Designing a minibinder for a KilA-N domain-containing protein

The target, a KilA-N domain-containing protein from Megamimivirinae: MTRIKITKYDIRKTCFEEINNSYSWGIYYDKNVIIMKKNGYINATKFIASIGRDEDVEQWLRDEYGLELLDALSNEVGICKNKLTVHIKSKSNPDINGIYVHQDILPIMTMMIDPVFCYRASKIVNKKLY

The starting 72-residue minibinder: ERERRRQQLQALMLPFARELIRELKSSKNAEEFDIEEYERRLEDLLENDASFEDVARFFNHLVNQVMALIQQ

In silico complex, binder last:
Amino acid sequence: MTRIKITKYDIRKTCFEEINNSYSWGIYYDKNVIIMKKNGYINATKFIASIGRDEDVEQWLRDEYGLELLDALSNEVGICKNKLTVHIKSKSNPDINGIYVHQDILPIMTMMIDPVFCYRASKIVNKKLY
Amino acid sequence: ERERRRQQLQALMLPFARELIRELKSSKNAEEFDIEEYERRLEDLLENDASFEDVARFFNHLVNQVMALIQQ
Repeated sequence: MTRIKITKYDIRKTCFEEINNSYSWGIYYDKNVIIMKKNGYINATKFIASIGRDEDVEQWLRDEYGLELLDALSNEVGICKNKLTVHIKSKSNPDINGIYVHQDILPIMTMMIDPVFCYRASKIVNKKLY
Repeated sequence: ERERRRQQLQALMLPFARELIRELKSSKNAEEFDIEEYERRLEDLLENDASFEDVARFFNHLVNQVMALIQQ
């Protein structure tokens, strides 16, 4: 019986410009995203806004779907559910503020919020596989 | 509402997962993956009342595999 291969994707490998000692710009799909350097968590608040949506990320994560996702991911990666997200509220640098999430949260959140965006962006990204 | 959630799983994630499997199958790295196992798992999820957790875990796995290939 062949096991499903688990590939270690790390969003931090997409980083192209440092913001400060703790944050960098990287790429998710075709959008620039803010990435926390120490853990690879992605600013979901800024990302969802960048695709033209106004969904409340905090509320989404507390909804039934968000809770199930956090539960599943916690079991998969061995990180406590309350450590899979962090709300950054910097007074000195509000440009990086928002709710940062483990990189595995974002694909499902994005698909549930804006599936058209996901299909369109996936076609662009998947062409790079050839 | 569990019916709404199930409809979202079937309408959104599983067809997209099928497309991701097709991309992996046609990629130059296809032999690194057990494509037949992915196809079997997808069909099992489609034919059963799969939980959101099971569909989400499978969907995330496929996305991460595709993203990892792009990073290489």

The site is mostly helical. Binder helices 1 and 3 cover a hydrophobic patch around target Pro107, Ile108, Met111 and Met112, and the end of helix 3 reaches target Tyr9, Tyr28 and Tyr29. Below, residues belong to the binder unless marked as the target's.

All structures, and all verdicts on whether a change helps binding, are computed rather than measured. Each mutant is made from, and compared with, the best design so far, called the incumbent.

1. What does Phe16Asn+Phe59Trp+Leu69Asp do? Prediction: it is expected to hurt. Both phenylalanines lie against target Met111, and Leu69 against target Leu129. Putting polar groups at two of these positions may be costly, but the mutant cannot be placed reliably, so its contacts are unknown.

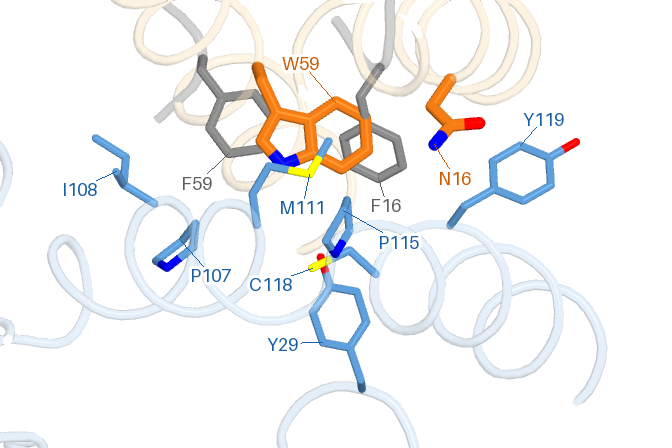
Phe16Asn and Phe59Trp near target Ile108, Met111 and Tyr119, with old side chains gray, new ones orange and target residues blue. Throughout, dashed lines are the polar contacts of just the one model drawn; some don't hold up in repeat predictions, and the text doesn't count them.

2. How does Phe52Leu fare? Prediction: it scores below the incumbent. Phe52 rests on target Glu68 and Leu69. Leucine is also hydrophobic but may be too small here, although the mutant's placement is too uncertain to tell.

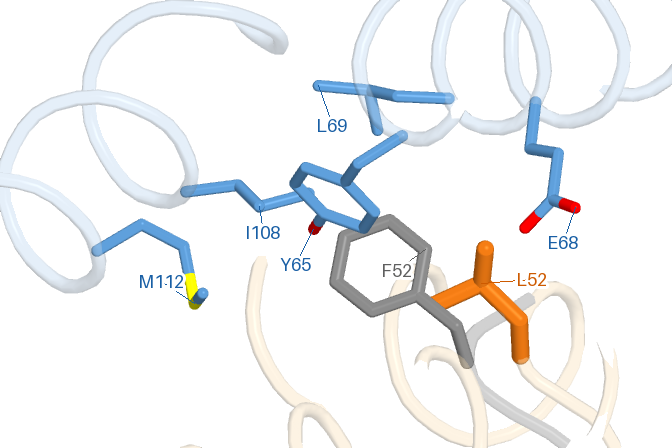
Phe52Leu beside target Tyr65, Glu68 and Leu69.

3. What about Arg4Leu+Leu12Ile+Glu53Met? Prediction: binding is expected to weaken. Arg4 has no stable partner, Leu12 meets target Met111, Met112 and Pro115, and Glu53 meets target Ala72. No dependable model of the new complex emerges to explain the loss.

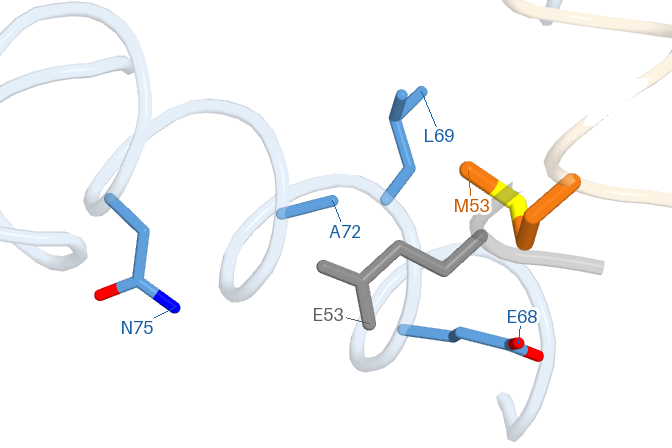
Glu53Met near target Glu68, Leu69 and Ala72.

4. What follows from Ser26Lys? Prediction: it is expected to help, and becomes the incumbent. Lysine keeps serine's hydrogen bond to target Tyr130 and also lies against that residue. This added packing plausibly outweighs the hydrogen bond lost between His61 and the backbone of target Lys5.

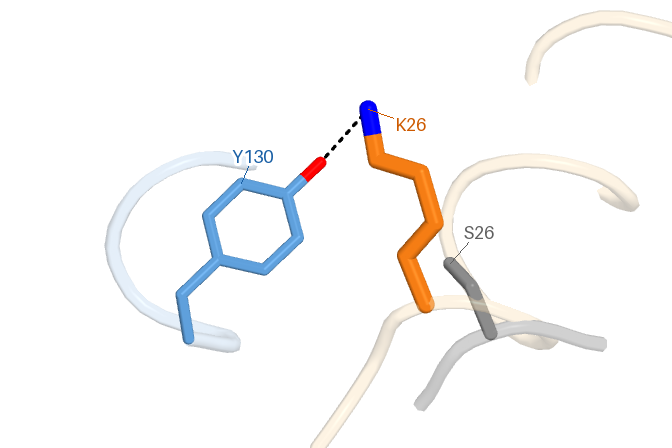
Ser26Lys beside target Tyr130.

5. How does Glu19Met+Val66Ile+Leu69Phe compare? Prediction: it scores below the incumbent. Met19 gains contact with target Tyr119, Ile66 only grazes the target, as valine does, and Phe69 stays on target Leu129. Elsewhere, Arg5 loses salt bridges while Arg6 gains one, so no clear cause emerges.

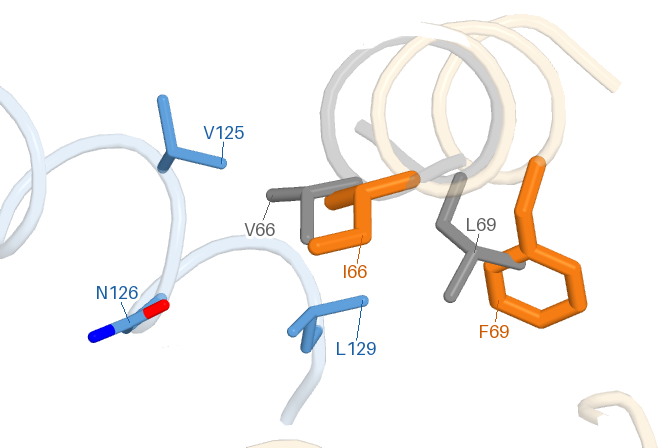
Leu69Phe and Val66Ile near target Val125, Asn126 and Leu129.

6. What happens with Glu32Phe+Tyr38Arg+Gln71Glu? Prediction: much weaker binding is expected. Phenylalanine cannot keep Glu32's salt bridge to target Lys5, and glutamate lacks the amide with which Gln71 probably donates its hydrogen bond to the backbone of target Asp10. Tyr38 merely brushes target Ile4. The mutant has no trustworthy placement, so these reasons are tentative.

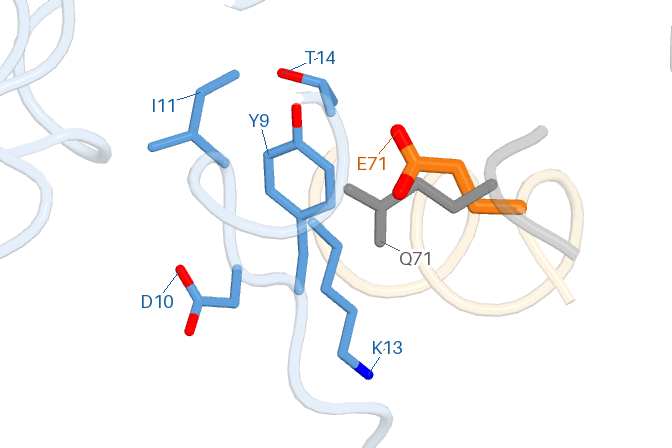
Gln71Glu, laid onto the earlier design's pose, near target Tyr9, Asp10 and Lys13.

7. Where does Glu3Arg+Leu9Gly+Arg57Met land? Prediction: it scores far above the incumbent and replaces it. Position 57 trades a salt bridge with target Glu76 for broader packing across target Ala72, Leu73 and Glu76, which may suit methionine's flexible, nonpolar chain. Gly9 newly skims the hydrophobic patch, perhaps letting helix 1 settle closer, while position 3 stays unengaged. The credit cannot be divided among them.

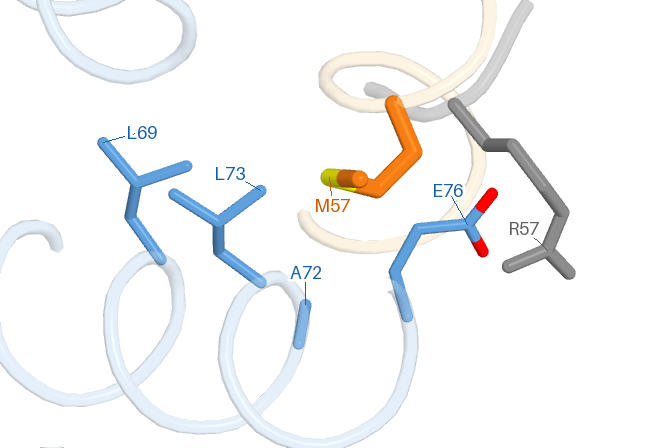
Arg57Met beside target Ala72, Leu73 and Glu76.

8. What does Arg6Ala+Phe33Tyr+Glu53Val do? Prediction: this mutant is modelled to bind more tightly, and all three mutations carry forward. Position 6 gives up salt bridges to target Glu55 and Asp63 but gains a backbone-to-backbone hydrogen bond with target Met112, possibly because alanine allows a closer approach. Position 53 moves from target Ala72 to target Glu68, where an uncharged side chain may be more welcome. Position 33 remains without a steady partner.

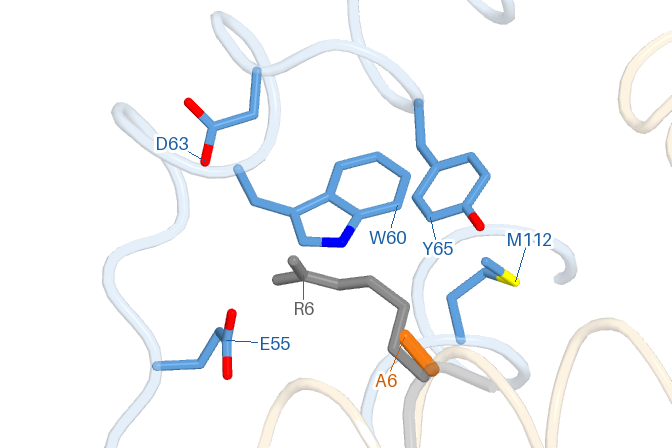
Arg6Ala near target Glu55, Asp63 and Met112.

9. How about Leu20His+Tyr38Phe+Met67Phe? Prediction: it is expected to hurt. Phe38 picks up target Ile4 and Phe67 adds target Val125, while His20, like leucine, hardly reaches target Ser122 and Asn126. Phe16 loses target Ser122, but the contacts identify no culprit.

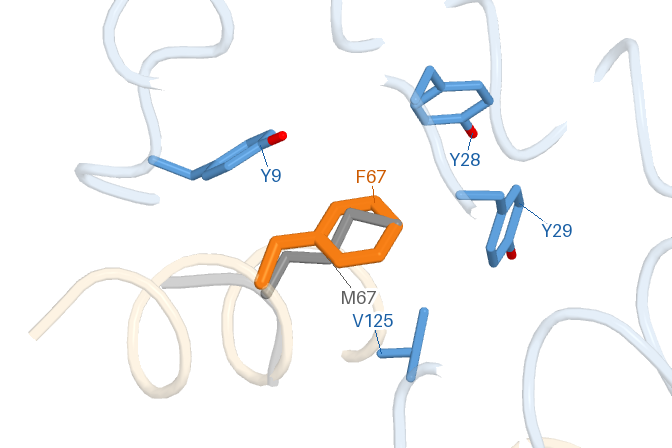
Met67Phe among target Tyr9, Tyr28, Tyr29 and Val125.

10. And Met67Phe alone? Prediction: it scores about level with the incumbent, which stays. Both side chains sit against target Tyr9, Tyr28 and Tyr29, suggesting that this aromatic cluster accepts either, and that the previous loss involves the other mutations.

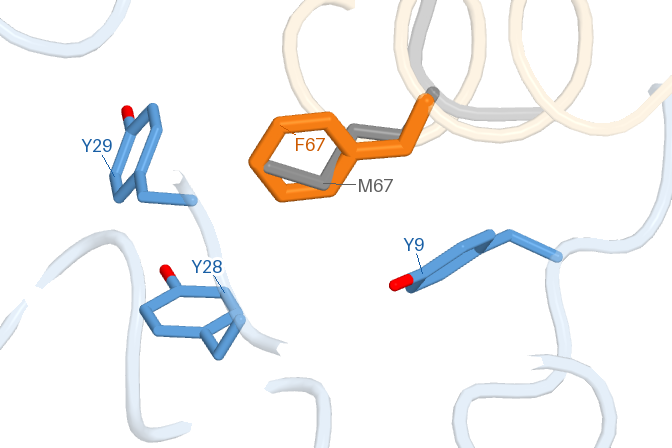
Met67Phe beside target Tyr9, Tyr28 and Tyr29.

11. What comes of Leu20His+Ser51Thr+Met67Phe? Prediction: it scores far below the incumbent. His20 gains hydrogen bonds to target Ser122 and Asn126, Thr51 gains one to target Glu68, and Phe67 exchanges target Tyr28 for target Val125. The new bonds may not repay the cost of taking polar groups out of water.

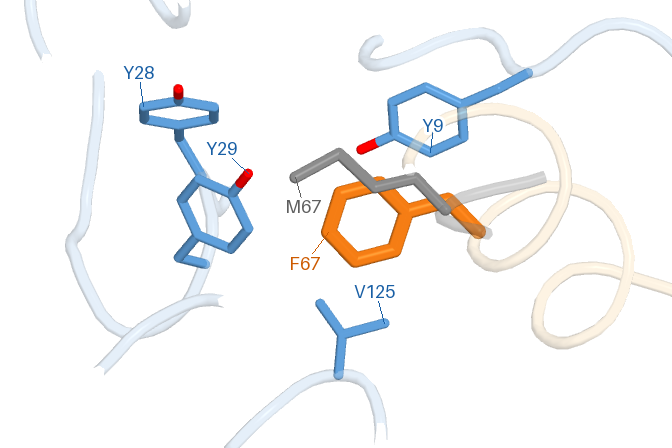
Met67Phe with target Tyr9, Tyr28, Tyr29 and Val125.

12. How does Pro15Glu+Glu23Thr+Phe52Ser fare? Prediction: it is expected to hurt greatly. Phe52 now spans target Tyr65, Glu68, Ile108 and Met112, whereas serine keeps only the first, probably leaving a gap. Thr23 hydrogen-bonds to target Asn126 but loses target Tyr130, and position 15 stays off the interface.

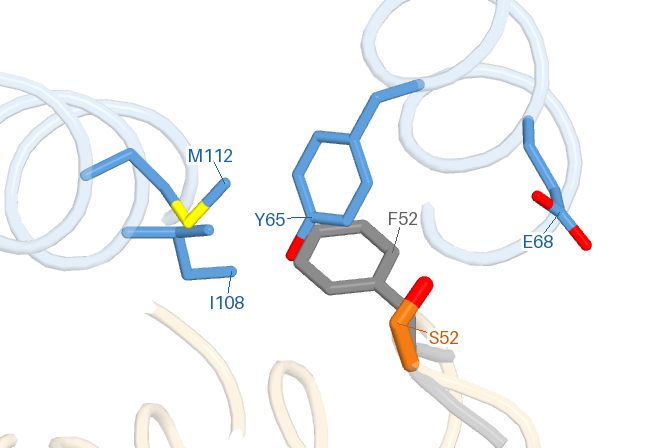
Phe52Ser near target Tyr65, Glu68, Ile108 and Met112.

13. What does Leu20His do by itself? Prediction: binding is expected to be far weaker. Both residues only brush the target around its Ser122 and Asn126, so contacts do not explain the drop. Leucine may support the binder's own hydrophobic core, a job for which polar histidine is less suited.

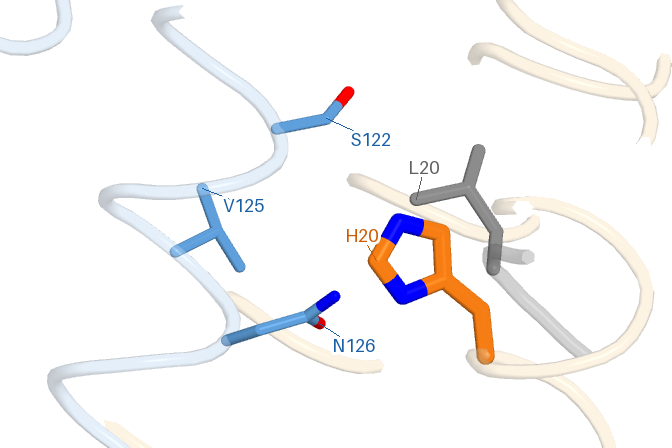
Leu20His near target Ser122, Val125 and Asn126.

14. What about Arg5Lys+Glu37Gly+Asn64Tyr? Prediction: it scores far below the incumbent. Asn64's hydrogen bond to target Asp104 gives way to a bulky ring against target Tyr9, Gln103 and Asp104, and the binder shifts. Lys5 keeps the hydrogen bond to the backbone of target Ile113. Position 37 has no steady target contact, but glycine could loosen helix 2.

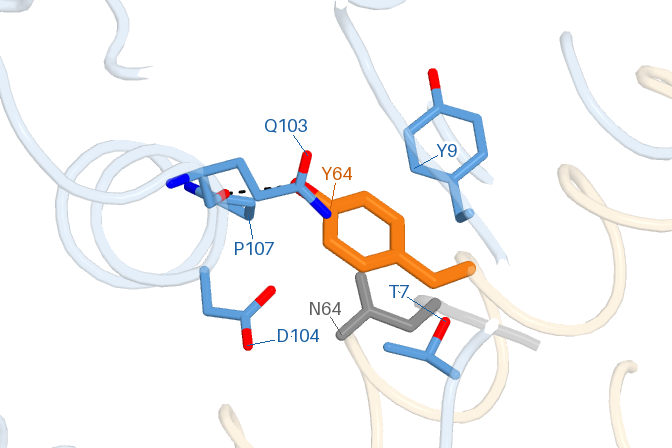
Asn64Tyr beside target Tyr9, Gln103 and Asp104.

15. Does Arg5Gln change anything? Prediction: it is expected to hurt. Glutamine removes a positive charge close to target Arg53, but also loses the hydrogen bond to the backbone of target Ile113 and makes only glancing contacts. Arginine's reach seems worth the repulsion.

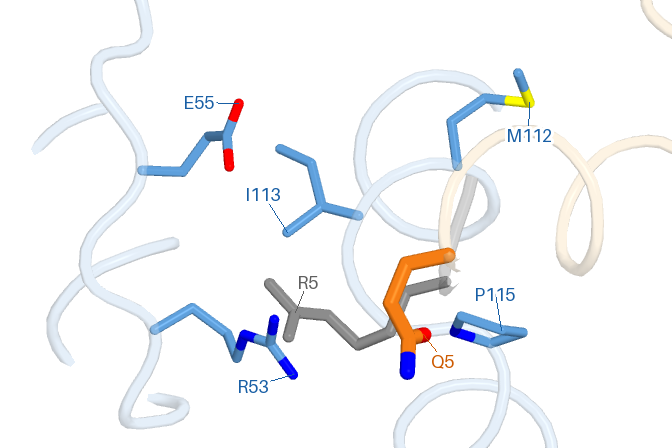
Arg5Gln near target Arg53, Ile113 and Pro115.

16. Where does Val53His land? Prediction: it scores below the incumbent. Valine rests on target Glu68, whereas histidine makes a backbone hydrogen bond there and leans on target Ala72. Met57 loses target Leu73, so the larger ring may disturb neighbouring packing.

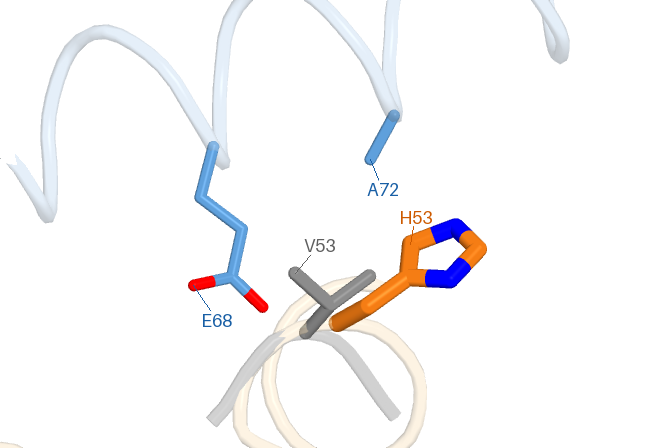
Val53His beside target Glu68 and Ala72.

17. What follows from Arg18Gln+Leu20His+Val66Ile? Prediction: the mutant is modelled to bind more weakly. Once marginal, position 20 now hydrogen-bonds to target Ser122, and position 66 settles against target Val125 and Leu129. Position 18 stays unengaged. Given its effect alone, Leu20His is the likeliest cause.

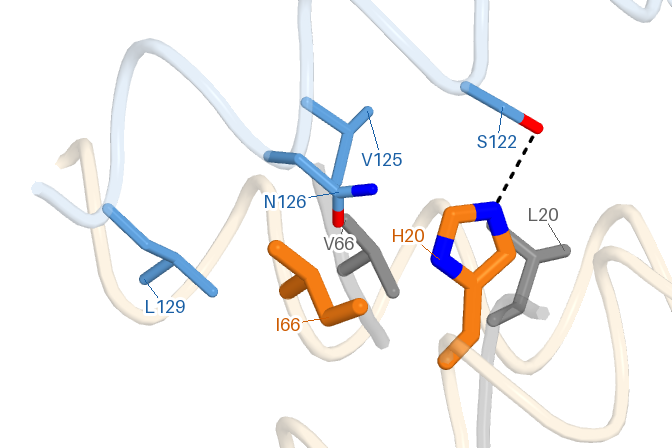
Leu20His and Val66Ile near target Ser122, Val125 and Leu129.

18. How does Ala6Val+Asn60Gln+Gln71Arg compare? Prediction: it is expected to hurt. The three larger residues still touch the target but lose hydrogen bonds to the backbones of target Met112, Asp104 and Asp10, respectively. Arg71 finds the backbone of target Tyr29 instead, apparently too little compensation.

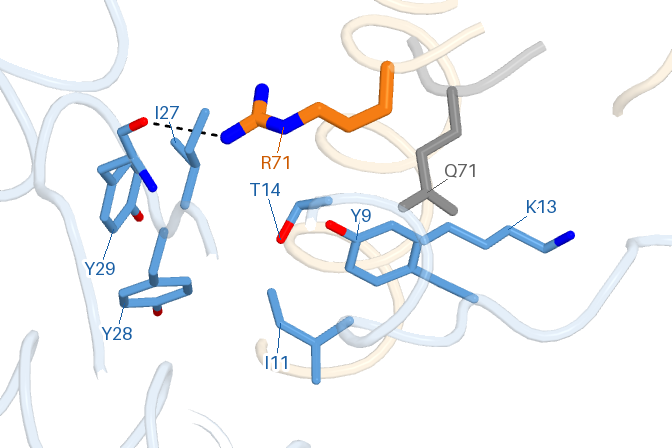
Gln71Arg near target Thr14, Ile27 and Tyr29.

19. What happens with Arg5Phe+Pro15Ile+Asn60Phe? Prediction: it scores far below the incumbent. Phe5 meets target Pro115, Phe60 enters the hydrophobic patch, position 15 stays unengaged, and the binder shifts. Hydrogen bonds to the backbones of target Ile113 and Asp104 disappear, and the added nonpolar contact seemingly cannot replace them.

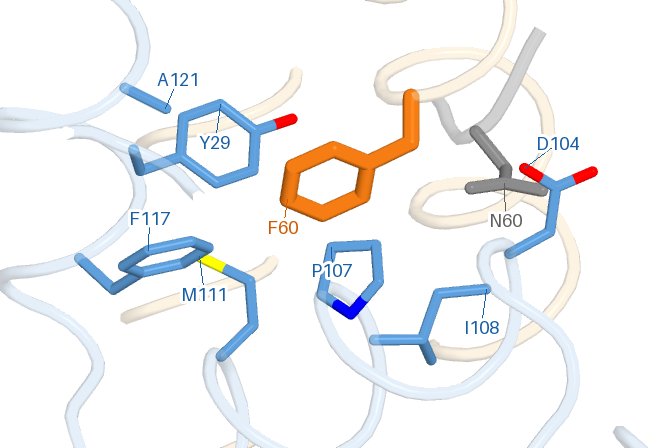
Asn60Phe among target Pro107, Ile108, Met111 and Phe117.

The best design overall is mutant 8, which carries Glu3Arg+Arg6Ala+Leu9Gly+Ser26Lys+Phe33Tyr+Glu53Val+Arg57Met. It is predicted to bind far more tightly than the start, with a confidently modelled interface.

Its sequence: ERRRRAQQGQALMLPFARELIRELKKSKNAEEYDIEEYERRLEDLLENDASFVDVAMFFNHLVNQVMALIQQ

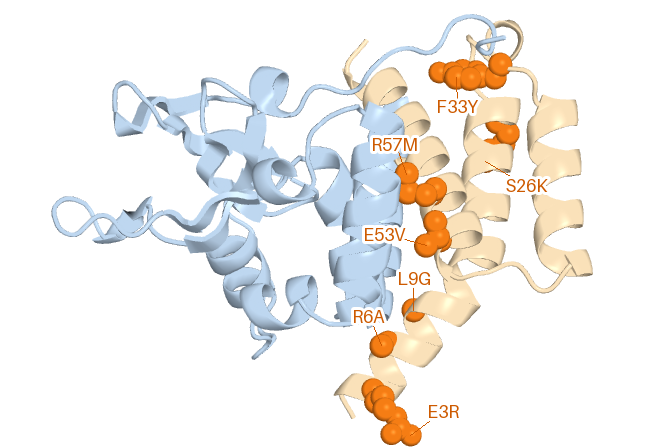
The final complex, with the target pale blue, the binder pale orange and side chains that differ from the start as orange spheres.

For this target, the predictions favor a hydrophobic centre: Met13, Phe16 and Phe59 around target Met111, an aromatic ring at 52, and methionine or phenylalanine at 67 against the target's tyrosines. They also favor small residues at 6 and 9 and nonpolar Val53 and Met57, although these arrive in groups and none is shown to help alone.

Around that centre, they favor well-placed polar side chains: Arg5 at the backbone of target Ile113, Asn60 and Asn64 at target Asp104, Gln71 at target Asp10, Glu32 at target Lys5, and Glu23 and Lys26 at target Tyr130. They disfavor histidine at 20 or 53, glutamine at 5, a smaller residue at 52 and, on the evidence of combined mutations only, bulky rings at 60 or 64.